# Designing a nanobody against a DUF1810 domain-containing protein

Our target is a bacterial DUF1810 domain-containing protein.

Target sequence: MSDPFDLQRFVDAQRDTYDTALAELSAGAKRSHWMWFVFPQIAGLGRSATAQHFAISGPDEARAYFAHPVLGPRLVESTRALVELGGSDPVAVLGSIDAQKLRSSMTLFAHTAPDEPLFRAVLDRYFGGNEDDATTGRL

Starting nanobody, numbered sequentially along the chain: EVQLVESGGGLVQAGGSLRLFCAASGFTFSDYIDAWLRQAPGKRREWVALIFASGLTLYADSVKDRFTISRDNAKNTVSLQMNSLKPEDTAIYFCARYSKGSGWLWGQGTQVTVSS

Predicted structure:
């Protein structure tokens, strides 16, 4: 009924882009711009208007995002695609800037949705188990 | 209705081996992930091993090279071979299965206790 975090902004951004994002992830090479709203990160990390628009305000918004009937399943599905690639080099898949965004996003959701094993599996496989300290400092 | 039932837990000495089994029933999908997770006393549940529909396997660093996940599709079972067990492997072990439509479904858990 209500959307106190305006999660609709993610649903709207993903409406015409999510299938392309999933296909690029499954192919192992990101080629278009969707990182901010497919793997969102906590507020305070990005400085651009786009980064600020899609920033997650805190743990309560992250929990609401994961519980969302569209966004939660998509986050799990896109995370599964990364784990299933079988590689460990996030730069090869995303490039250096977006690899850092992935680490931040997976850190956020590994802490706020700990019963979902795939977020931690990405951190372990792609980042040597190293969390993003900038994210954990803002929880 | 779908069900996951773990078995094979018990008490084992450090350095020993144990094999866990998970019987899956009621599933109609073929594209799923099977997992073993564990929860030690006072700790949060942590992933241990994953096996994908493709047969790709993935292990947590703490169990890598000691544990092996496998799947027998004919018997609809998933197993976890645990070798070189350590006291820190003591936990309740859960099997779980992910499908797109249902998310993660969990078994009841089976206790593994590793004594020194």
């Amino acid at each position: 009924m209500s959307d106190p975090f305006d999660l609709q902004r993610f649903v709207d951004a993903q409406r015409d882009t999510y299938d392309t994002a999933l296909a690029e992830l499954s192919a192992g090479a990101k080629r278009s711009h969707w990182m901010w709203f497919v793997f969102p990160q906590i507020a305070g990390l990005g400085r651009s208007a786009t980064a600020q628009h899609f920033a997650i305000s805190g743990p309560d918004e992250a929990r609401a995002y994961f519980a969302h009937p569209v966004l939660g399943p998509r986050l799990v599905e896109s995370t599964r695609a990364l784990v299933e690639l079988g590689g460990s080099d996030p730069v090869a898949v995303l490039g250096s800037i977006d690899a850092q965004k992935l680490r931040s996003s997976m850190t956020l959701f590994a802490h706020t949705a700990p019963d979902e094993p795939l977020f931690r599996a990405v951190l372990d496989r792609y980042f040597g188990g190293n969390e993003d300290d900038a994210t954990t400092g803002r929880l | 209705e779908v069900q996951l039932v773990e078995s094979g837990g018990g008490l084992v000495q450090a350095g020993g081996s144990l094999r866990l089994f998970c019987a899956a029933s009621g599933f109609t999908f073929s594209d799923y992930i099977d997992a073993w997770l564990r929860q030690a006393p006072g700790k949060r549940r942590e992933w241990v091993a994953l096996i994908f529909a493709s047969g790709l396997t993935l292990y947590a660093d703490s169990v890598k090279d000691r544990f092996t996940i496998s799947r027998d599709n004919a018997k609809n079972t998933v197993s976890l071979q645990m070798n070189s067990l350590k006291p820190e492997d003591t936990a309740i072990y859960f099997c779980a299965r992910y499908s797109k439509g249902s998310g993660w479904l969990w078994g009841q858990g089976t206790q593994v206790t590793v004594s020194s």

Nothing here comes from a binding experiment; every structure and outcome is a prediction.

## 1. Position 104

We begin in the binder's CDR3, with W to N at position 104. This candidate ranks far lower than the starting design, which remains our template, the best design so far. The tryptophan hydrogen-bonds to target E116 and lies against both E116 and P117. With asparagine, the nanobody cannot be placed reliably. A small amide probably cannot replace the broad ring surface that suits a proline.

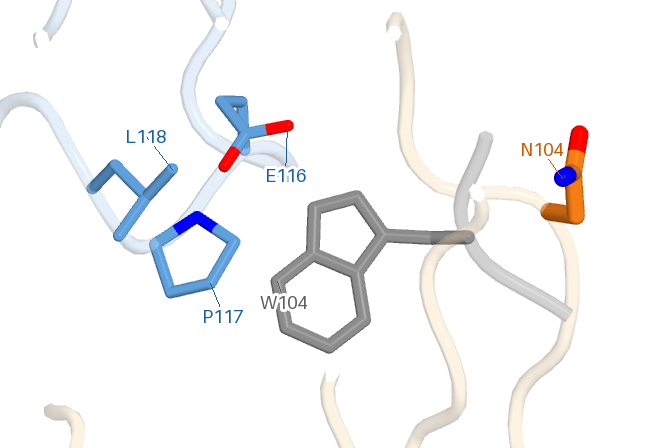
W to N at position 104, with the old side chain gray, the new one orange and target E116, P117 and L118 blue. Dashes in these pictures mark polar contacts in a single prediction; the discussion ignores those that don't recur across predictions.

## 2. Positions 56 and 58

Next come two CDR2 substitutions, L to H at position 56 and L to Q at position 58. The calculation strongly disfavors the pair, and we keep the template. There, the leucines rest on target E84 and R125 respectively; the candidate has no dependable binding pose. Losing nonpolar surface may be the cause, though we cannot say at which position.

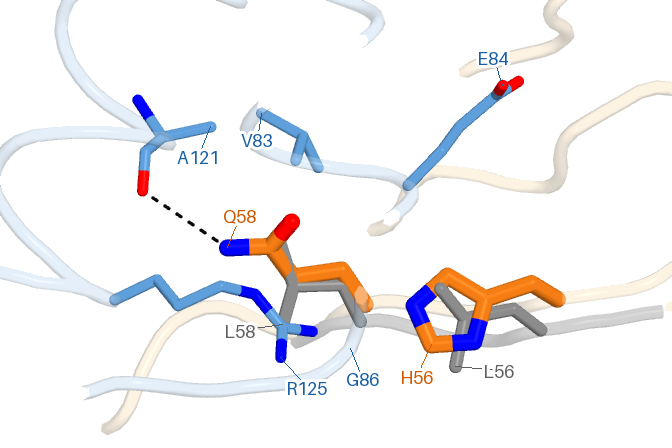
L to H at position 56 and L to Q at position 58, with target V83, E84 and R125.

## 3. Positions 32 and 98

Now take Y to R at position 32, in CDR1, with Y to F at position 98, in CDR3. The result is inferior by the score, so neither stays. Either residue at 32 only grazes target R80, and either ring at 98 sits against target V76. The contacts do not explain the drop.

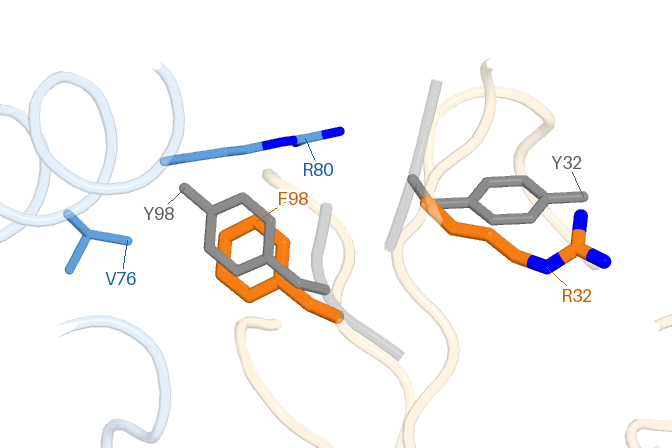
Y to R at position 32 and Y to F at position 98, with target V76 and R80.

## 4. Positions 53 and 99

This candidate combines A to S at position 53, in CDR2, with S to G at position 99, in CDR3. It ranks higher and becomes the template. The new serine brushes target R80, where alanine makes no lasting contact, and position 99 has no steady partner either way. Elsewhere, binder W104 gains contact with target L118. Perhaps the loops settle differently, but neither substitution can take the credit alone.

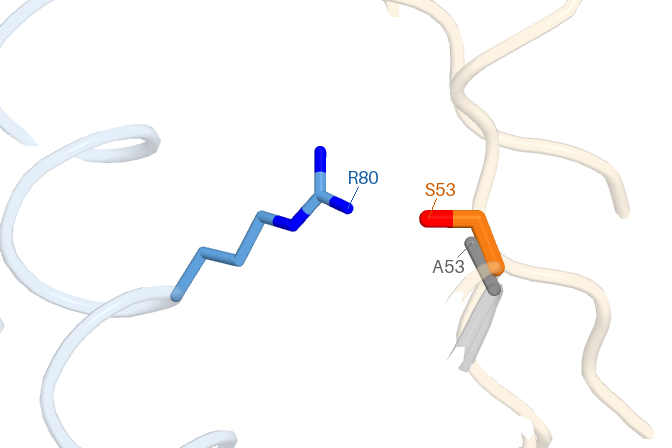
A to S at position 53, with target R80.

## 5. Positions 52 and 104

Here we have F to Y at position 52, in CDR2, and W to Y at position 104. By the score this is far inferior, and the template stands. Binder F52 covers target V83 and E84, while binder W104 spans target E116, P117 and L118 and hydrogen-bonds to E116. With two tyrosines, the pose becomes uncertain. Being aromatic is apparently not enough at one or both sites.

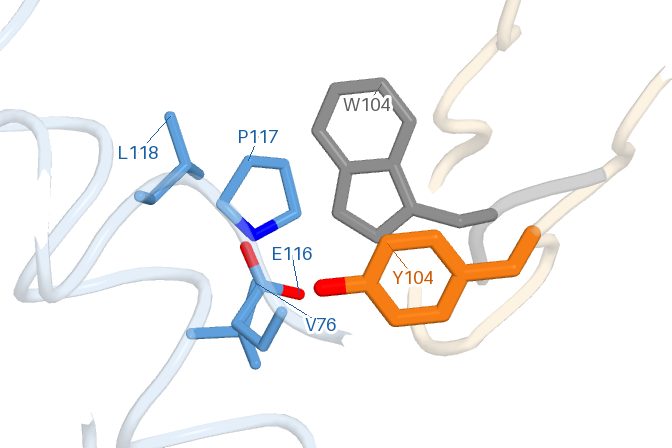
W to Y at position 104, laid onto the template's pose, with target E116, P117 and L118.

## 6. Position 102

Consider S to Y at position 102, in CDR3. The calculation favors it, and we carry it forward. Neither serine nor tyrosine touches the target consistently, so direct contacts offer no reason for the gain.

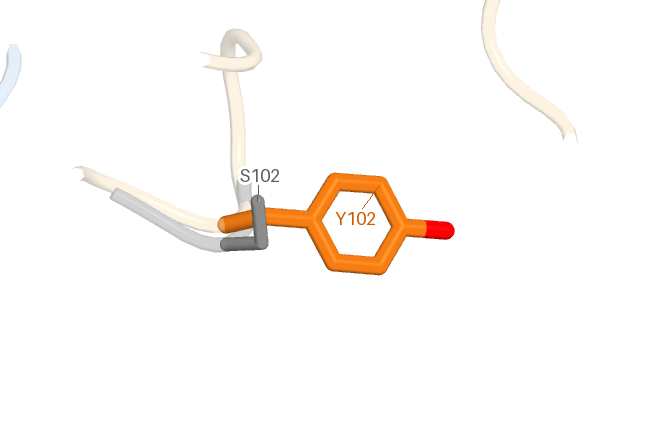
S to Y at position 102, with no target residue close enough to draw.

## 7. Position 33

In CDR1, I to L at position 33 proves superior by the score and joins the template. Both side chains lean on target R80 and L118. With the same partners and the same size, the difference may lie in how the branched chain fits.

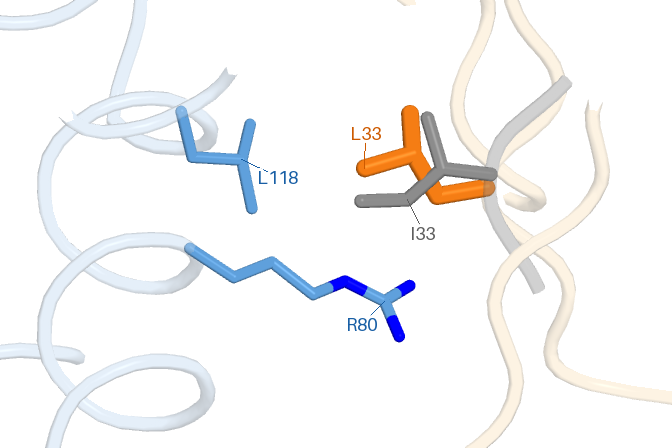
I to L at position 33, with target R80 and L118.

## 8. Position 98

Back in CDR3, Y to R at position 98 ranks far lower, so the tyrosine stays. Its ring lies against target V76 and R80. Arginine keeps the V76 contact and forms a salt bridge with target E116, but gives up R80, and binder K100 stops packing against target E77. Notice that a new salt bridge guarantees nothing. Plausibly, a neutral ring suits the space beside the target's positive R80 better than another positive charge does.

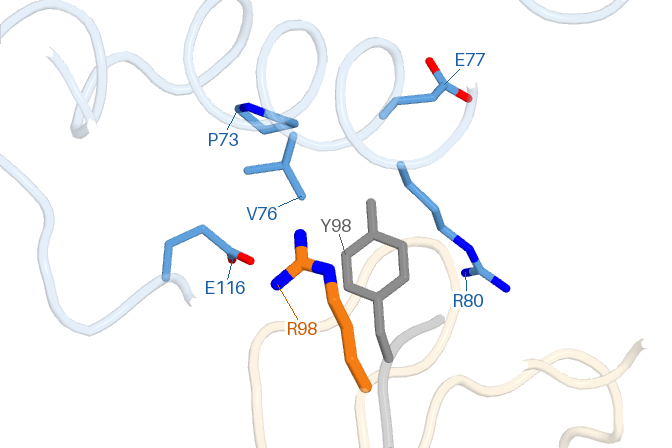
Y to R at position 98, with target V76, E77, R80 and E116.

## 9. Positions 50 and 100

We now pair L to F at position 50, in CDR2, with K to I at position 100, in CDR3. This candidate is favored by the calculation, and both enter the template. Leucine only skims target V83 and L118; phenylalanine settles against both and reaches target A121. Isoleucine surrenders lysine's packing and salt bridge with target E77, and just brushes E77 and R80. Meanwhile, binder W47 gains target R125, and binder L33 loses its packing against target R80 and L118. Fuller coverage of the hydrophobic patch may outweigh these losses, although neither substitution is tested alone.

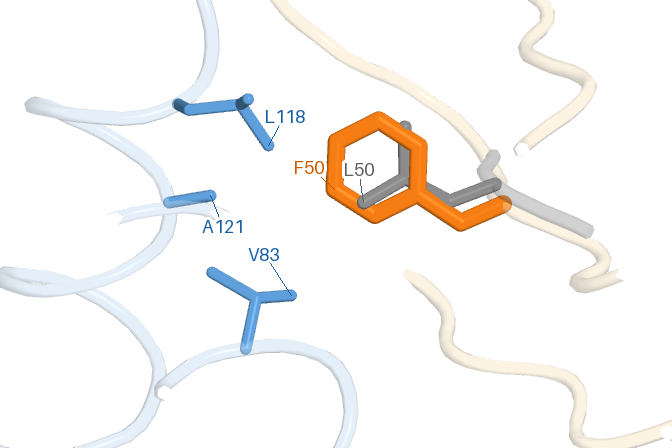
L to F at position 50, with target V83, L118 and A121.

## 10. Position 58

Next is L to W at position 58, in CDR2. It is far inferior by the score and is dropped. In the current template the leucine nestles against target V83, whereas tryptophan yields no trustworthy pose. The ring may simply be too bulky here.

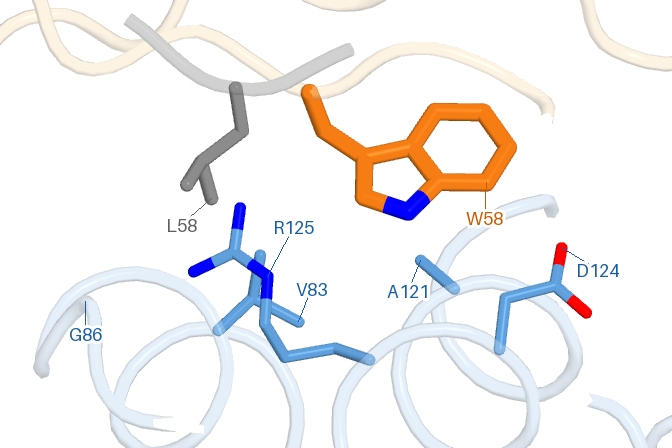
L to W at position 58, with target V83, A121, D124 and R125.

## 11. Positions 50 and 98

Take F to L at position 50 together with Y to P at position 98. The candidate ranks far lower, leaving the template unchanged. It removes one ring from target V83, L118 and A121 and another from target V76 and R80, and no clear pose emerges. Proline may also distort CDR3, so we cannot read this as a test of position 50 alone.

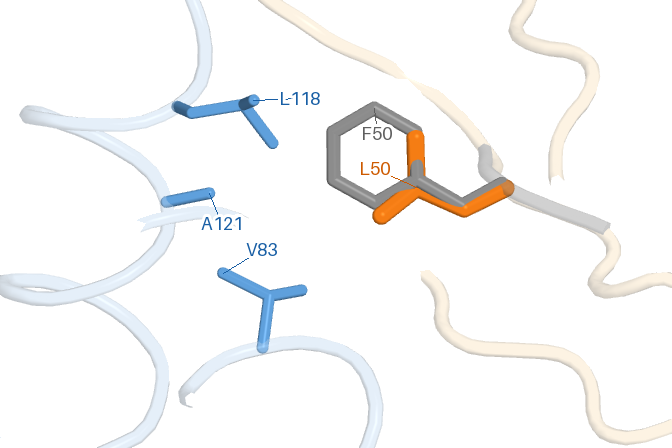
F to L at position 50, laid onto the template's pose, with target V83, L118 and A121.

## 12. Positions 32 and 52

Here the substitutions are Y to D at position 32 and F to Y at position 52. The pair is heavily disfavored, and we keep neither. In the template, binder Y32 makes a backbone hydrogen bond to target R80, and binder F52 lies across target R80, V83 and E84. The candidate's placement is unresolved. An extra hydroxyl might fit poorly at 52, but the aspartate could also contribute.

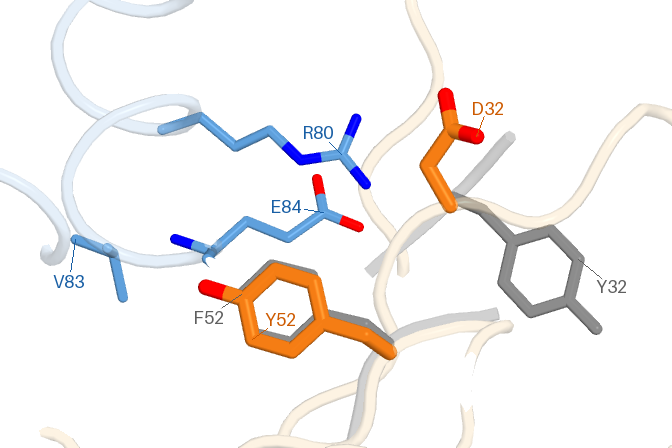
Y to D at position 32 and F to Y at position 52, laid onto the template's pose, with target R80, V83 and E84.

## 13. Positions 31 and 52

This candidate carries D to L at position 31, in CDR1, and F to M at position 52. The score puts it far below the template, which we retain. Binder D31 forms a salt bridge with target R80, despite sitting near the like-charged target E84. Leucine cannot make that bridge, and methionine lacks the flat ring that covers target R80, V83 and E84. Either loss could explain why no reliable pose appears.

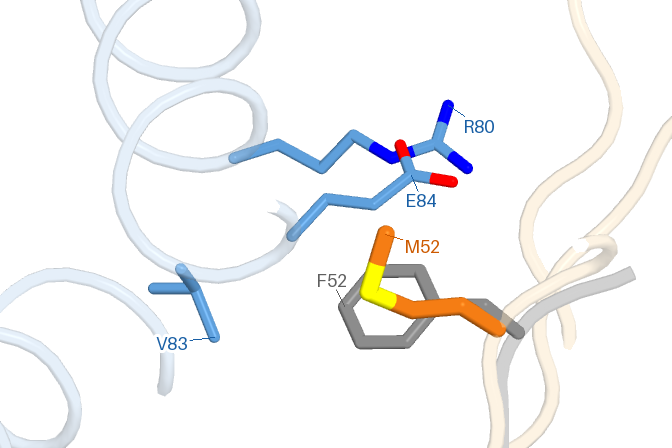
F to M at position 52, laid onto the template's pose, with target R80, V83 and E84.

## 14. Position 32

On its own, Y to E at position 32 ranks about level with the template, which keeps its tyrosine. The backbone hydrogen bond to target R80 gives way to a glancing contact, but binder D31 picks up such a bond and binder L33 packs against that arginine again. The neighbors seem to compensate. This tolerance of an acid points suspicion toward position 52 in candidate 12, though aspartate and glutamate need not behave alike.

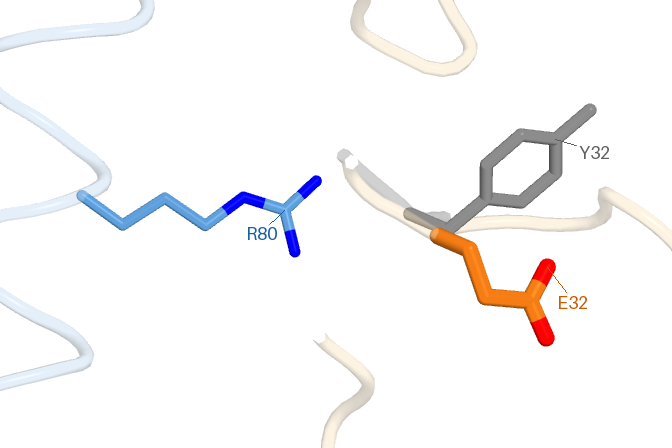
Y to E at position 32, with target R80.

## 15. Positions 31 and 52

Now combine D to Q at position 31 with F to Y at position 52. The calculation disfavors this by a wide margin, and the template holds. Glutamine lacks the charge for the salt bridge with target R80, tyrosine adds a hydroxyl to the ring covering target R80, V83 and E84, and the pose is again in doubt. Every candidate replacing binder F52 ranks far lower, but each carries a second substitution.

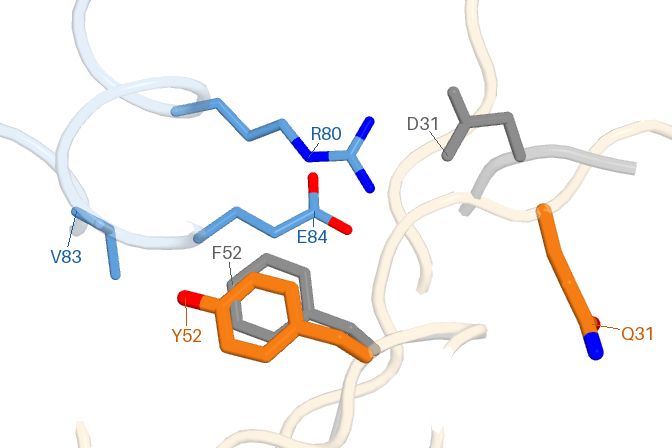
D to Q at position 31 and F to Y at position 52, laid onto the template's pose, with target R80, V83 and E84.

## What the predictions favor

The best design overall is candidate 9, which ranks far higher than the start and has a confidently predicted interface. It carries I to L at position 33, L to F at position 50, A to S at position 53, S to G at position 99, K to I at position 100 and S to Y at position 102.

Final sequence: EVQLVESGGGLVQAGGSLRLFCAASGFTFSDYLDAWLRQAPGKRREWVAFIFSSGLTLYADSVKDRFTISRDNAKNTVSLQMNSLKPEDTAIYFCARYGIGYGWLWGQGTQVTVSS

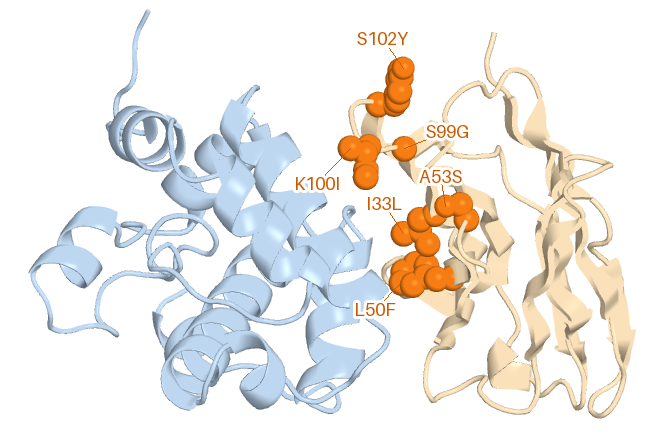
The final complex, with the target pale blue, the binder pale orange and side chains that differ from the start as orange spheres.

So what does this target want? The predictions favor aromatic and nonpolar side chains across its helices and the adjoining loop. On the binder, that means tryptophan at 104 over target E116, P117 and L118, and tyrosine at 98 against target V76 and R80. Paired substitutions also suggest phenylalanines at 50 and 52, around target V83. Leucines at 56 and 58 meet target E84 and V83. From the framework, binder L37 and W106 rest on target P117, while binder W47 covers target A121, D124 and R125 and hydrogen-bonds to D124.

Among the charges, the predictions appear to favor aspartate at binder position 31, facing target R80, whereas the best design does without a salt bridge to target E77. Binder position 32 tolerates glutamate. The calculation argues against asparagine at 104, arginine at 98 and tryptophan at 58, against making both 56 and 58 polar, and, less certainly, against replacing the phenylalanine at 52.